The binder, a nanobody, covered a largely helical surface of a SpoIIAA-like protein from Thermosporothrix, where nonpolar side chains lay beside polar and positively charged ones. All structures and changes in binding described here were computed, and none was checked by experiment.

Target sequence: MYSFNEEQWPIVSIHNDGETTLADMEEHIAFWERCLARQEPFGVLLTQNGEAQQSSKEVRALSNQWRLANKPRIAQYCAGMAMVTTSSKMLALYKPIAAMIARKSMGCPGQIFTSKEQARSWLMQHIERLTFLYTTRD

Starting nanobody: EVQLVESGGGLVQPGGSLRLSCTASGMTISGFTVGWYRQAPGNQRELAATITSYGSLNYADSVKGRFTISRDKNTVYLQMNSLKPEDTAVYYCHLEITGIFGIDLDYWGQGTQVTVSS

The two are predicted to dock like this:
Amino acid sequence: MYSFNEEQWPIVSIHNDGETTLADMEEHIAFWERCLARQEPFGVLLTQNGEAQQSSKEVRALSNQWRLANKPRIAQYCAGMAMVTTSSKMLALYKPIAAMIARKSMGCPGQIFTSKEQARSWLMQHIERLTFLYTTRD
Amino acid sequence: EVQLVESGGGLVQPGGSLRLSCTASGMTISGFTVGWYRQAPGNQRELAATITSYGSLNYADSVKGRFTISRDKNTVYLQMNSLKPEDTAVYYCHLEITGIFGIDLDYWGQGTQVTVSS
Repeated sequence: MYSFNEEQWPIVSIHNDGETTLADMEEHIAFWERCLARQEPFGVLLTQNGEAQQSSKEVRALSNQWRLANKPRIAQYCAGMAMVTTSSKMLALYKPIAAMIARKSMGCPGQIFTSKEQARSWLMQHIERLTFLYTTRD
Repeated sequence: EVQLVESGGGLVQPGGSLRLSCTASGMTISGFTVGWYRQAPGNQRELAATITSYGSLNYADSVKGRFTISRDKNTVYLQMNSLKPEDTAVYYCHLEITGIFGIDLDYWGQGTQVTVSS
């Protein structure tokens, strides 16, 4: 189940609380579509409860299909993805590869942090960089 | 970019041995689920062996006792002993990355041919 918050635009938040159903993934996709439709740079803050669980084949297929079809749009407007976790296991495993995974899968920068404050600072830096690229075309 | 490159396939007589290697370029694979799948002509790709992210080993019944999967920092191996003609297939390396940024990813190698023939 996902919770979404866009009240602090240009930083939006996605929280994963437990198992992901097909309906949950459809809501997740709808949220991404709403963010991308603004056609301005934004950053994504991600949190989750507990350890990641592998989603069903059907949920993975839906997610992968949408993501692959929309990677150019994501690369254009998503300035970065910042995941926040207190799990030392997840930090050790994923921190060395986070940038590569985000770039490969979503077309944008990515990083893992232990605090929301650090994550928001990193996201704003990347949003400012991407915003500068758009404003220099004049 | 993650690329998986297999090597070590070839032609071998029944009863022989081969050792397959799969190297993940630019990353450490310890702690992820990795494995070997195989596909004989006219068949679907099927599991041969995996190491889970927790280090548990799984083998297809048809290869138990003859195949041994192992890994190091960025390479996964499949030691294949007592090879049979039925083991003839293209062997594919597989890497699974779960739950980072809310996504699950599957990576596949290009495949390496193993032929067991008299």

Residues are numbered sequentially along each chain, not by an antibody scheme. The starting nanobody made contact mainly through its third binding loop, CDR3, with contributions from CDR1, CDR2 and the framework. Each design was made from and compared with the parent, meaning the best design up to that point.

## Design 1: position 104

Changing aspartate 104 to asparagine in CDR3 was predicted to be neutral, and the parent was kept. The aspartate had hydrogen-bonded to the backbone and side chain of target Ser55 and rested against target Arg60. Asparagine retained only the Arg60 contact, suggesting that neither those bonds nor the negative charge contributed much.

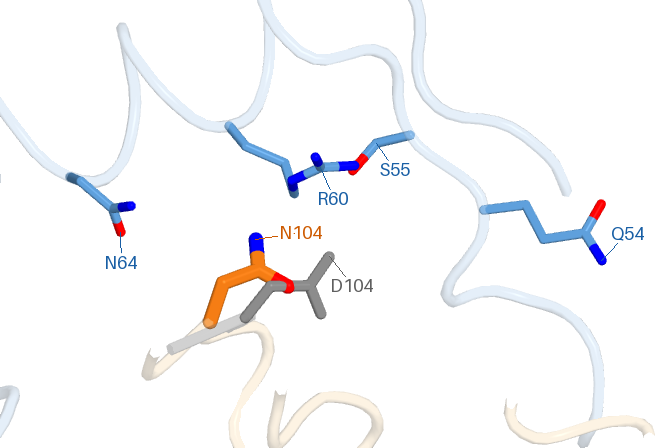
Aspartate 104 to asparagine, with the old side chain in gray, the new one in orange and target residues, including Ser55 and Arg60, in blue. These views use one predicted model apiece and draw its polar contacts as dashes; a bond that most other predictions lack is treated as absent in the text.

## Design 2: positions 97, 98 and 107

Together, isoleucine 97 to valine, threonine 98 to proline and tyrosine 107 to arginine left predicted affinity about the same and were not retained. Within CDR3, the valine still touched target Ile101, while the proline exchanged target Gln54 for Ala52 and Gln53. The arginine put a positive charge near target Lys104, where tyrosine had packed. Gains and losses may have offset each other.

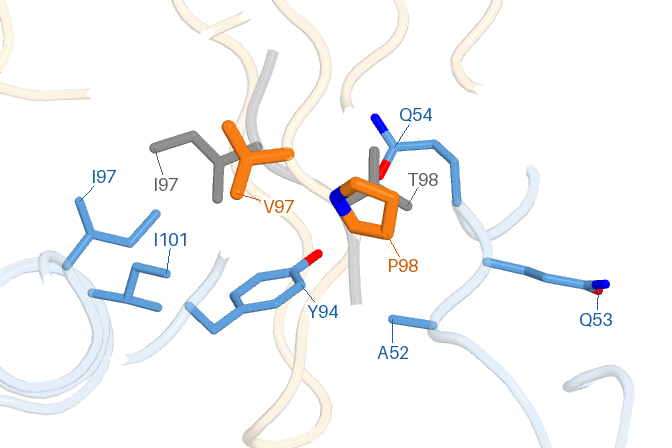
Threonine 98 to proline and isoleucine 97 to valine, with target Ala52, Gln53, Tyr94 and Ile101.

## Design 3: positions 31, 32 and 103

The design combining glycine 31 to glutamate, phenylalanine 32 to glutamate and isoleucine 103 to arginine greatly underperformed in silico and was discarded. In the parent, CDR1 Phe32 lay against target Leu93, Tyr94 and Ile97, whereas the other two residues only grazed the surface. The new complex could not be modelled reliably. Placing charges beside nonpolar side chains was a plausible cause, although no single substitution could be blamed.

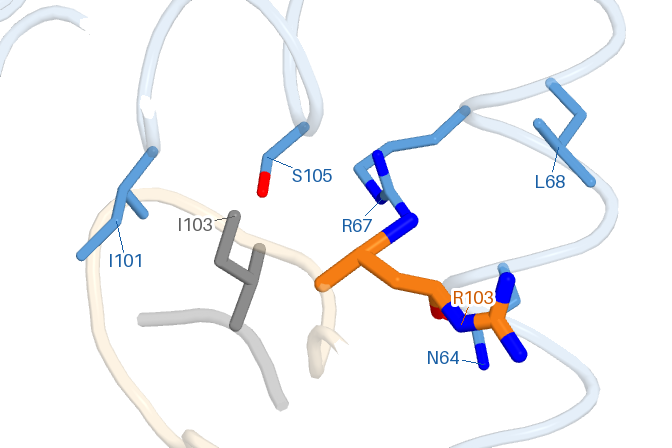
Isoleucine 103 to arginine, with target Arg67, Ile101 and Ser105.

## Design 4: position 105

Predicted affinity was essentially unchanged by leucine 105 to isoleucine, so the parent stood. This CDR3 side chain stayed against target Ile101 but lost target Ser105, and binder Glu96 gained a salt bridge to target Arg60. Either isomer seemed adequate for the nonpolar contact.

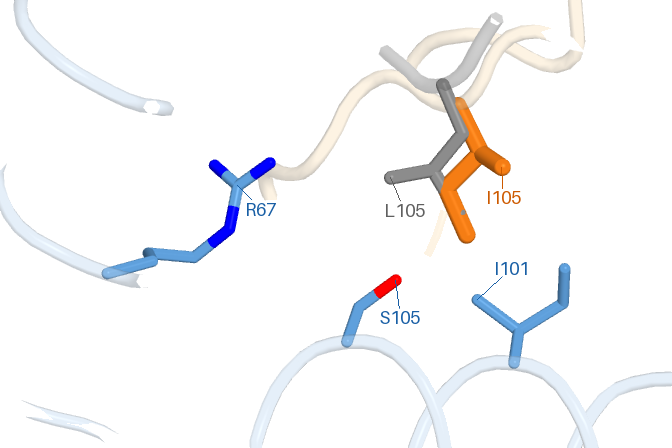
Leucine 105 to isoleucine, with target Arg67, Ile101 and Ser105.

## Design 5: position 100

Changing isoleucine 100 to leucine gave a better predicted binder, which became the parent. The CDR3 isoleucine had contacted target Tyr94, Ala98, Ile101 and Ile112, of which leucine kept Tyr94 and Ile101. The contacts alone did not explain the improvement; branching farther from the backbone may have suited this hydrophobic patch.

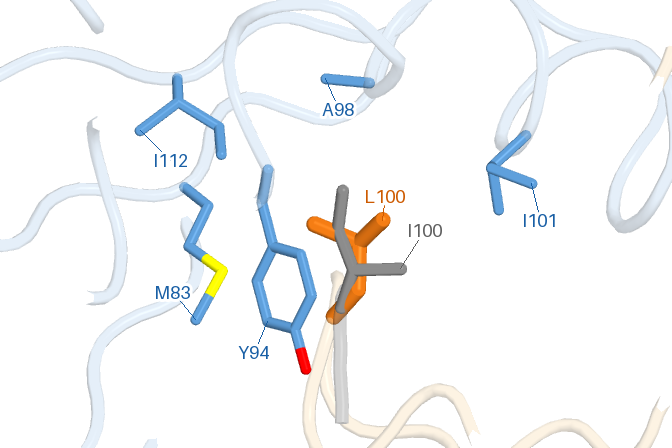
Isoleucine 100 to leucine, with target Tyr94, Ala98, Ile101 and Ile112.

## Design 6: position 31

With glycine 31 to isoleucine in CDR1, predicted affinity increased, and the substitution was carried forward. Both residues merely brushed target Leu93, leaving no clear local explanation. Farther away, framework Glu1 traded its salt bridge with target Lys104 for bridges with target Arg67 and Lys71 and a backbone hydrogen bond to Lys104, which suggested a shift in how the nanobody sat.

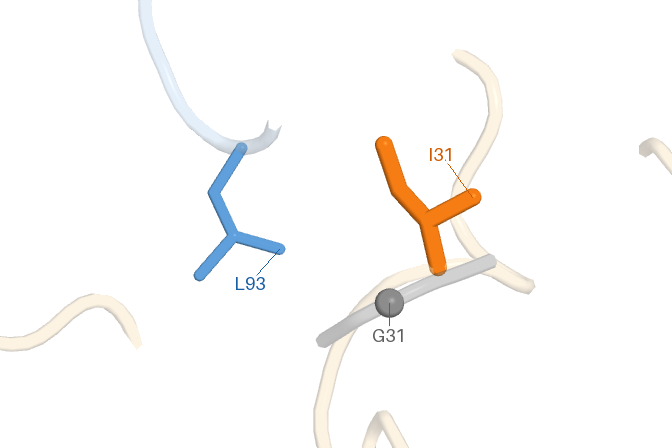
Glycine 31 to isoleucine near target Leu93, with the old binder superimposed on the new pose.

## Design 7: positions 96, 102 and 104

A CDR3 design carrying glutamate 96 to glutamine, glycine 102 to serine and aspartate 104 to proline outperformed the parent in silico and replaced it. The glutamine leaned on target Arg60, whereas glutamate had hydrogen-bonded to target Gln54. The serine preserved a backbone bond to target Tyr2. Proline gave up the bonds to target Ser55, settled against target Met25, Arg60 and Ser63, and made a backbone bond to target Asn64. Its ring may have stiffened the loop favorably, but the individual contributions were not separated.

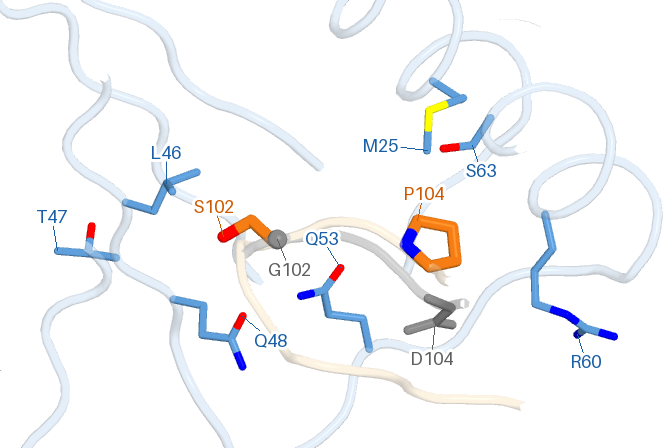
Aspartate 104 to proline and glycine 102 to serine, with target Met25, Gln48, Arg60 and Ser63.

## Design 8: position 101

The substitution of phenylalanine 101 to lysine was predicted to be strongly deleterious and was rejected. The CDR3 ring had occupied a hydrophobic pocket formed by target Leu46, Met81, Met83, Ala98, Ala102 and Gly110. Lysine lay instead among the polar target residues Asn16, Gln48 and Gln53. Its new hydrogen bonds apparently could not compensate for the lost burial of the ring.

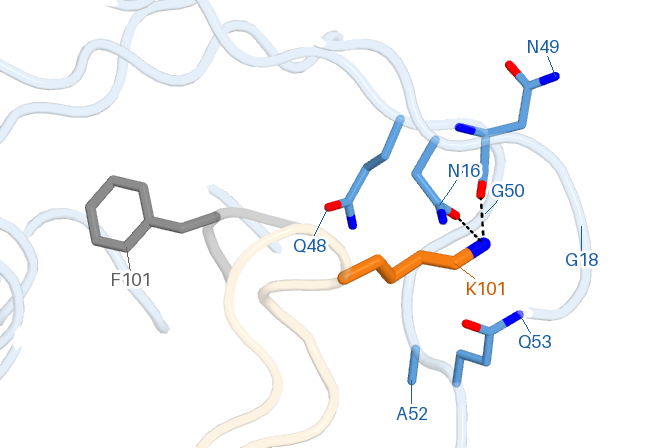
Phenylalanine 101 to lysine near target Asn16, Gln48 and Gln53, with the old binder superimposed on the new pose.

## Design 9: position 99

Changing glycine 99 to phenylalanine produced a far poorer predicted binder, and the parent was kept. This CDR3 glycine had made a backbone hydrogen bond to target Gln48. The ring reached target Met83, Met90 and Tyr94, but binder Ile97 and Thr98 lost their contacts with that tyrosine. The added bulk probably disturbed the fit of the surrounding loop.

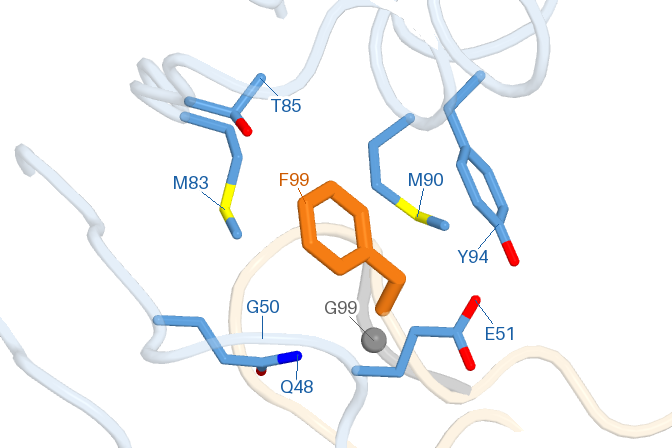
Glycine 99 to phenylalanine, with target Gln48, Met83, Met90 and Tyr94.

## Design 10: position 100

With leucine 100 to glutamate in CDR3, predicted affinity decreased sharply, so leucine stayed. In the model of the current parent, it sat among target Tyr94, Ala98, Ile101 and Ile112. No dependable binding arrangement emerged for glutamate, consistent with the cost of stripping water from a carboxylate in nonpolar surroundings.

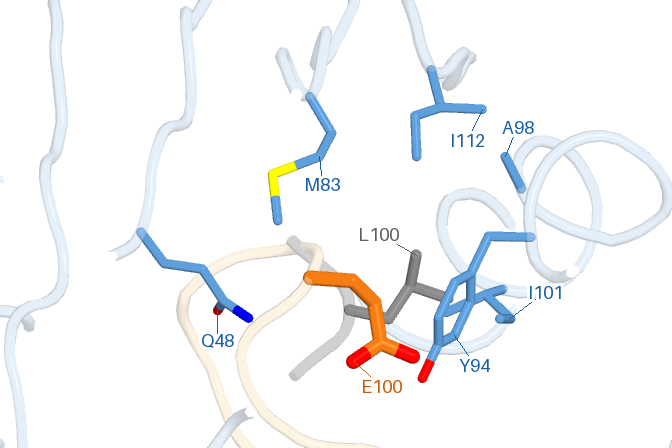
Leucine 100 to glutamate, with target Tyr94, Ala98, Ile101 and Ile112.

## Design 11: positions 30, 52 and 103

Serine 30 to threonine, threonine 52 to serine and isoleucine 103 to leucine were jointly predicted to be neutral and were not adopted. The first two positions, in CDR1 and CDR2, had no persistent contact with the target before or after. In CDR3, leucine met target Met106 as isoleucine had, so these conservative exchanges appeared to leave the interface intact.

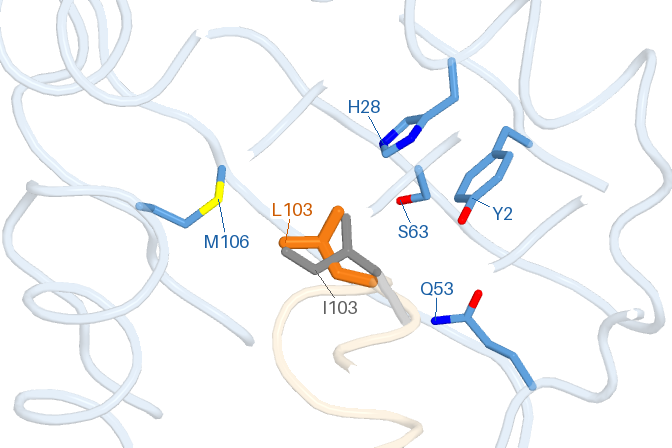
Isoleucine 103 to leucine, with target Tyr2, His28 and Met106.

## Design 12: positions 29, 31 and 54

The combination of isoleucine 29 to valine, isoleucine 31 to glycine and tyrosine 54 to glycine was predicted to be beneficial and defined the new parent. In CDR1, position 29 made no lasting contact and position 31 still only skimmed target Leu93; in CDR2, a glancing contact with target Lys89 disappeared. The benefit may have been indirect, since binder Thr98, Gly99 and Ser102 gained hydrogen bonds to target Gln53, Tyr94 and Thr47, respectively. The isoleucine introduced in design 6 was evidently dispensable in this combination.

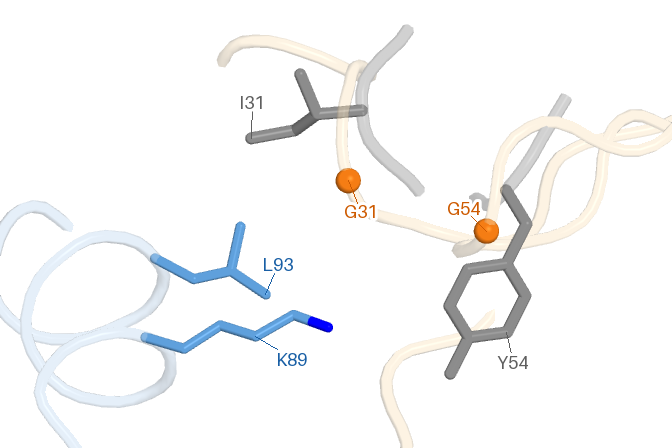
Isoleucine 31 to glycine and tyrosine 54 to glycine, with target Lys89 and Leu93.

## Design 13: position 106

Changing aspartate 106 to glycine yielded a poorer predicted binder, which was set aside. Glycine kept a backbone hydrogen bond to target Asn64, but CDR3 lost its side-chain bond to that residue and a salt bridge to target Arg60. A carboxylate thus appeared well matched to this polar, positively charged stretch of helix.

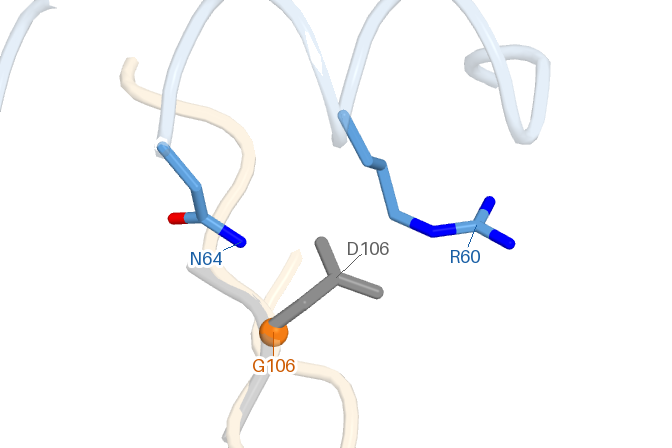
Aspartate 106 to glycine, with target Arg60 and Asn64.

## Design 14: position 102

The design bearing serine 102 to tyrosine markedly underperformed in silico and was dropped. The CDR3 serine had hydrogen-bonded to target Tyr2, Thr47, Gln48 and Gln53. Tyrosine gained packing against target residues including Ile14, Leu46 and Met83, yet kept only the bond to Thr47. Because glycine had also been accommodated here, the site probably favored a small residue.

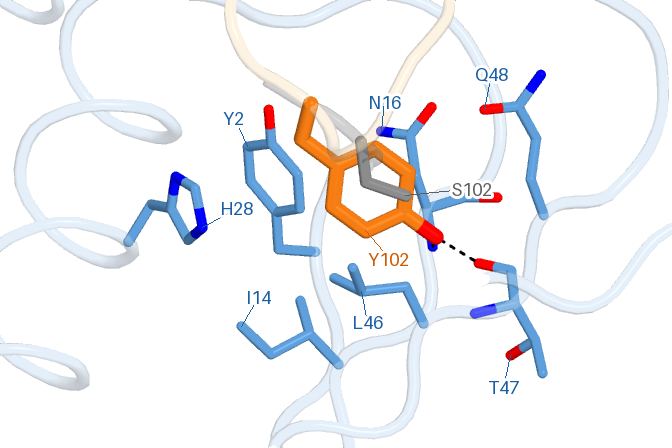
Serine 102 to tyrosine, with target Tyr2, Ile14, Leu46, Thr47 and Gln48.

## Design 15: position 32

Changing phenylalanine 32 to asparagine decreased predicted affinity substantially, and the parent was retained. The CDR1 ring had spanned target Leu93, Tyr94 and Ile97, whereas asparagine reached only Tyr94. A new hydrogen bond to that tyrosine seemed a poor exchange for covering the hydrophobic face of the helix.

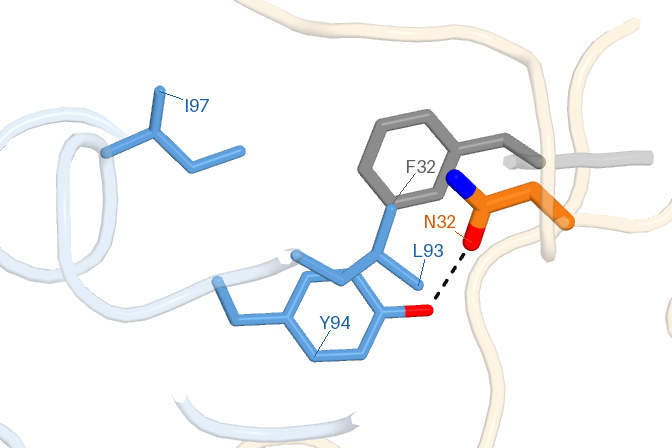
Phenylalanine 32 to asparagine, with target Leu93, Tyr94 and Ile97.

## Design 16: positions 99, 100 and 104

In CDR3, glycine 99 to phenylalanine, leucine 100 to isoleucine and proline 104 to glycine were together predicted to be highly deleterious, and none was kept. Phenylalanine replaced a backbone bond to target Tyr94 with packing, while isoleucine remained in the hydrophobic patch. Glycine only grazed target Gln53 and Arg60, where proline had fitted closely. The phenylalanine had been unfavorable alone in design 9, and a more flexible loop may have added to the penalty.

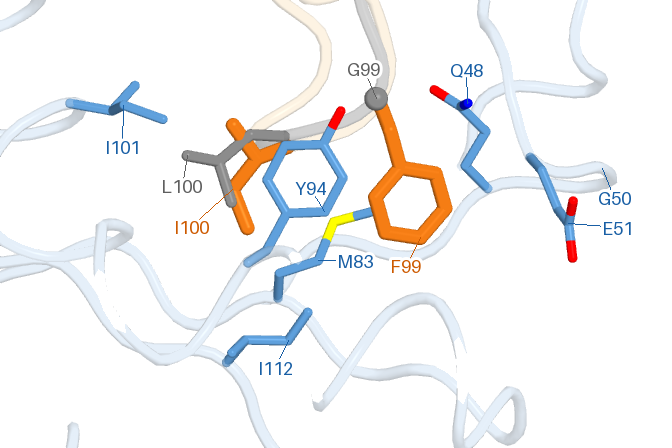
Glycine 99 to phenylalanine and leucine 100 to isoleucine, with target Glu51, Met83, Tyr94 and Ile101.

## Design 17: positions 32, 97 and 104

Combining phenylalanine 32 to valine, isoleucine 97 to valine and proline 104 to tyrosine gave a much poorer predicted binder, leaving the parent in place. The CDR1 valine no longer reached target Ile97, and the CDR3 valine lost target Ile101. Tyrosine kept target Met25 and Arg60 but exchanged Gln53 and Ser63 for Ser55. Reduced hydrophobic coverage and loss of the proline constraint could both have contributed.

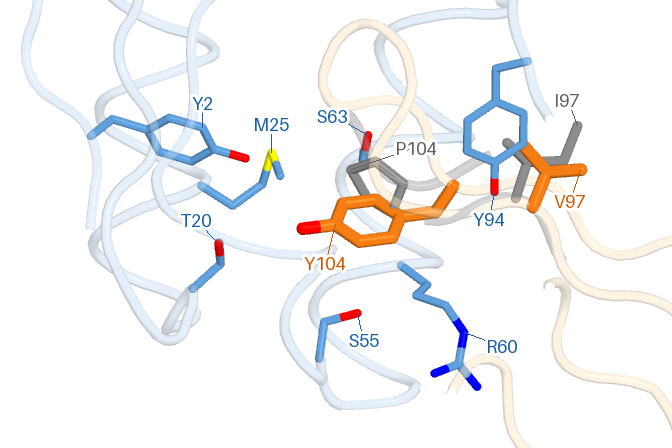
Proline 104 to tyrosine and isoleucine 97 to valine, with target Met25, Ser55, Arg60 and Tyr94.

## The resulting nanobody

Design 12 was the best overall, a far better predicted binder than the starting nanobody, with a confidently modelled interface. It carried isoleucine 29 to valine, tyrosine 54 to glycine, glutamate 96 to glutamine, isoleucine 100 to leucine, glycine 102 to serine and aspartate 104 to proline.

Final sequence: EVQLVESGGGLVQPGGSLRLSCTASGMTVSGFTVGWYRQAPGNQRELAATITSGGSLNYADSVKGRFTISRDKNTVYLQMNSLKPEDTAVYYCHLQITGLFSIPLDYWGQGTQVTVSS

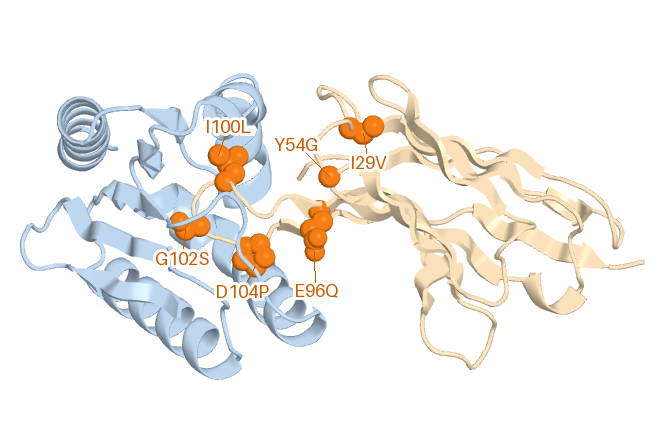
The final complex, with the target in pale blue, the binder in pale orange and side chains that differ from the start as orange spheres.

The predictions favored hydrophobic anchors on the binder: Phe32 across target Leu93, Tyr94 and Ile97, Leu100 against target Tyr94 and Ile101, and Phe101 in the pocket around target Met81 and Met83. Beside these, they favored glycine at binder position 99, a small residue at 102 and aspartate at 106, facing target Arg60 and Asn64. Binder Pro104 appeared suitable, although it was tested only in combinations, and binder positions 103 and 105 tolerated either leucine or isoleucine. The changes to avoid were polar or charged replacements of the anchors, removal of the carboxylate at 106, and aromatic bulk at 99 or 102, which lowered predicted affinity even while adding packing contacts.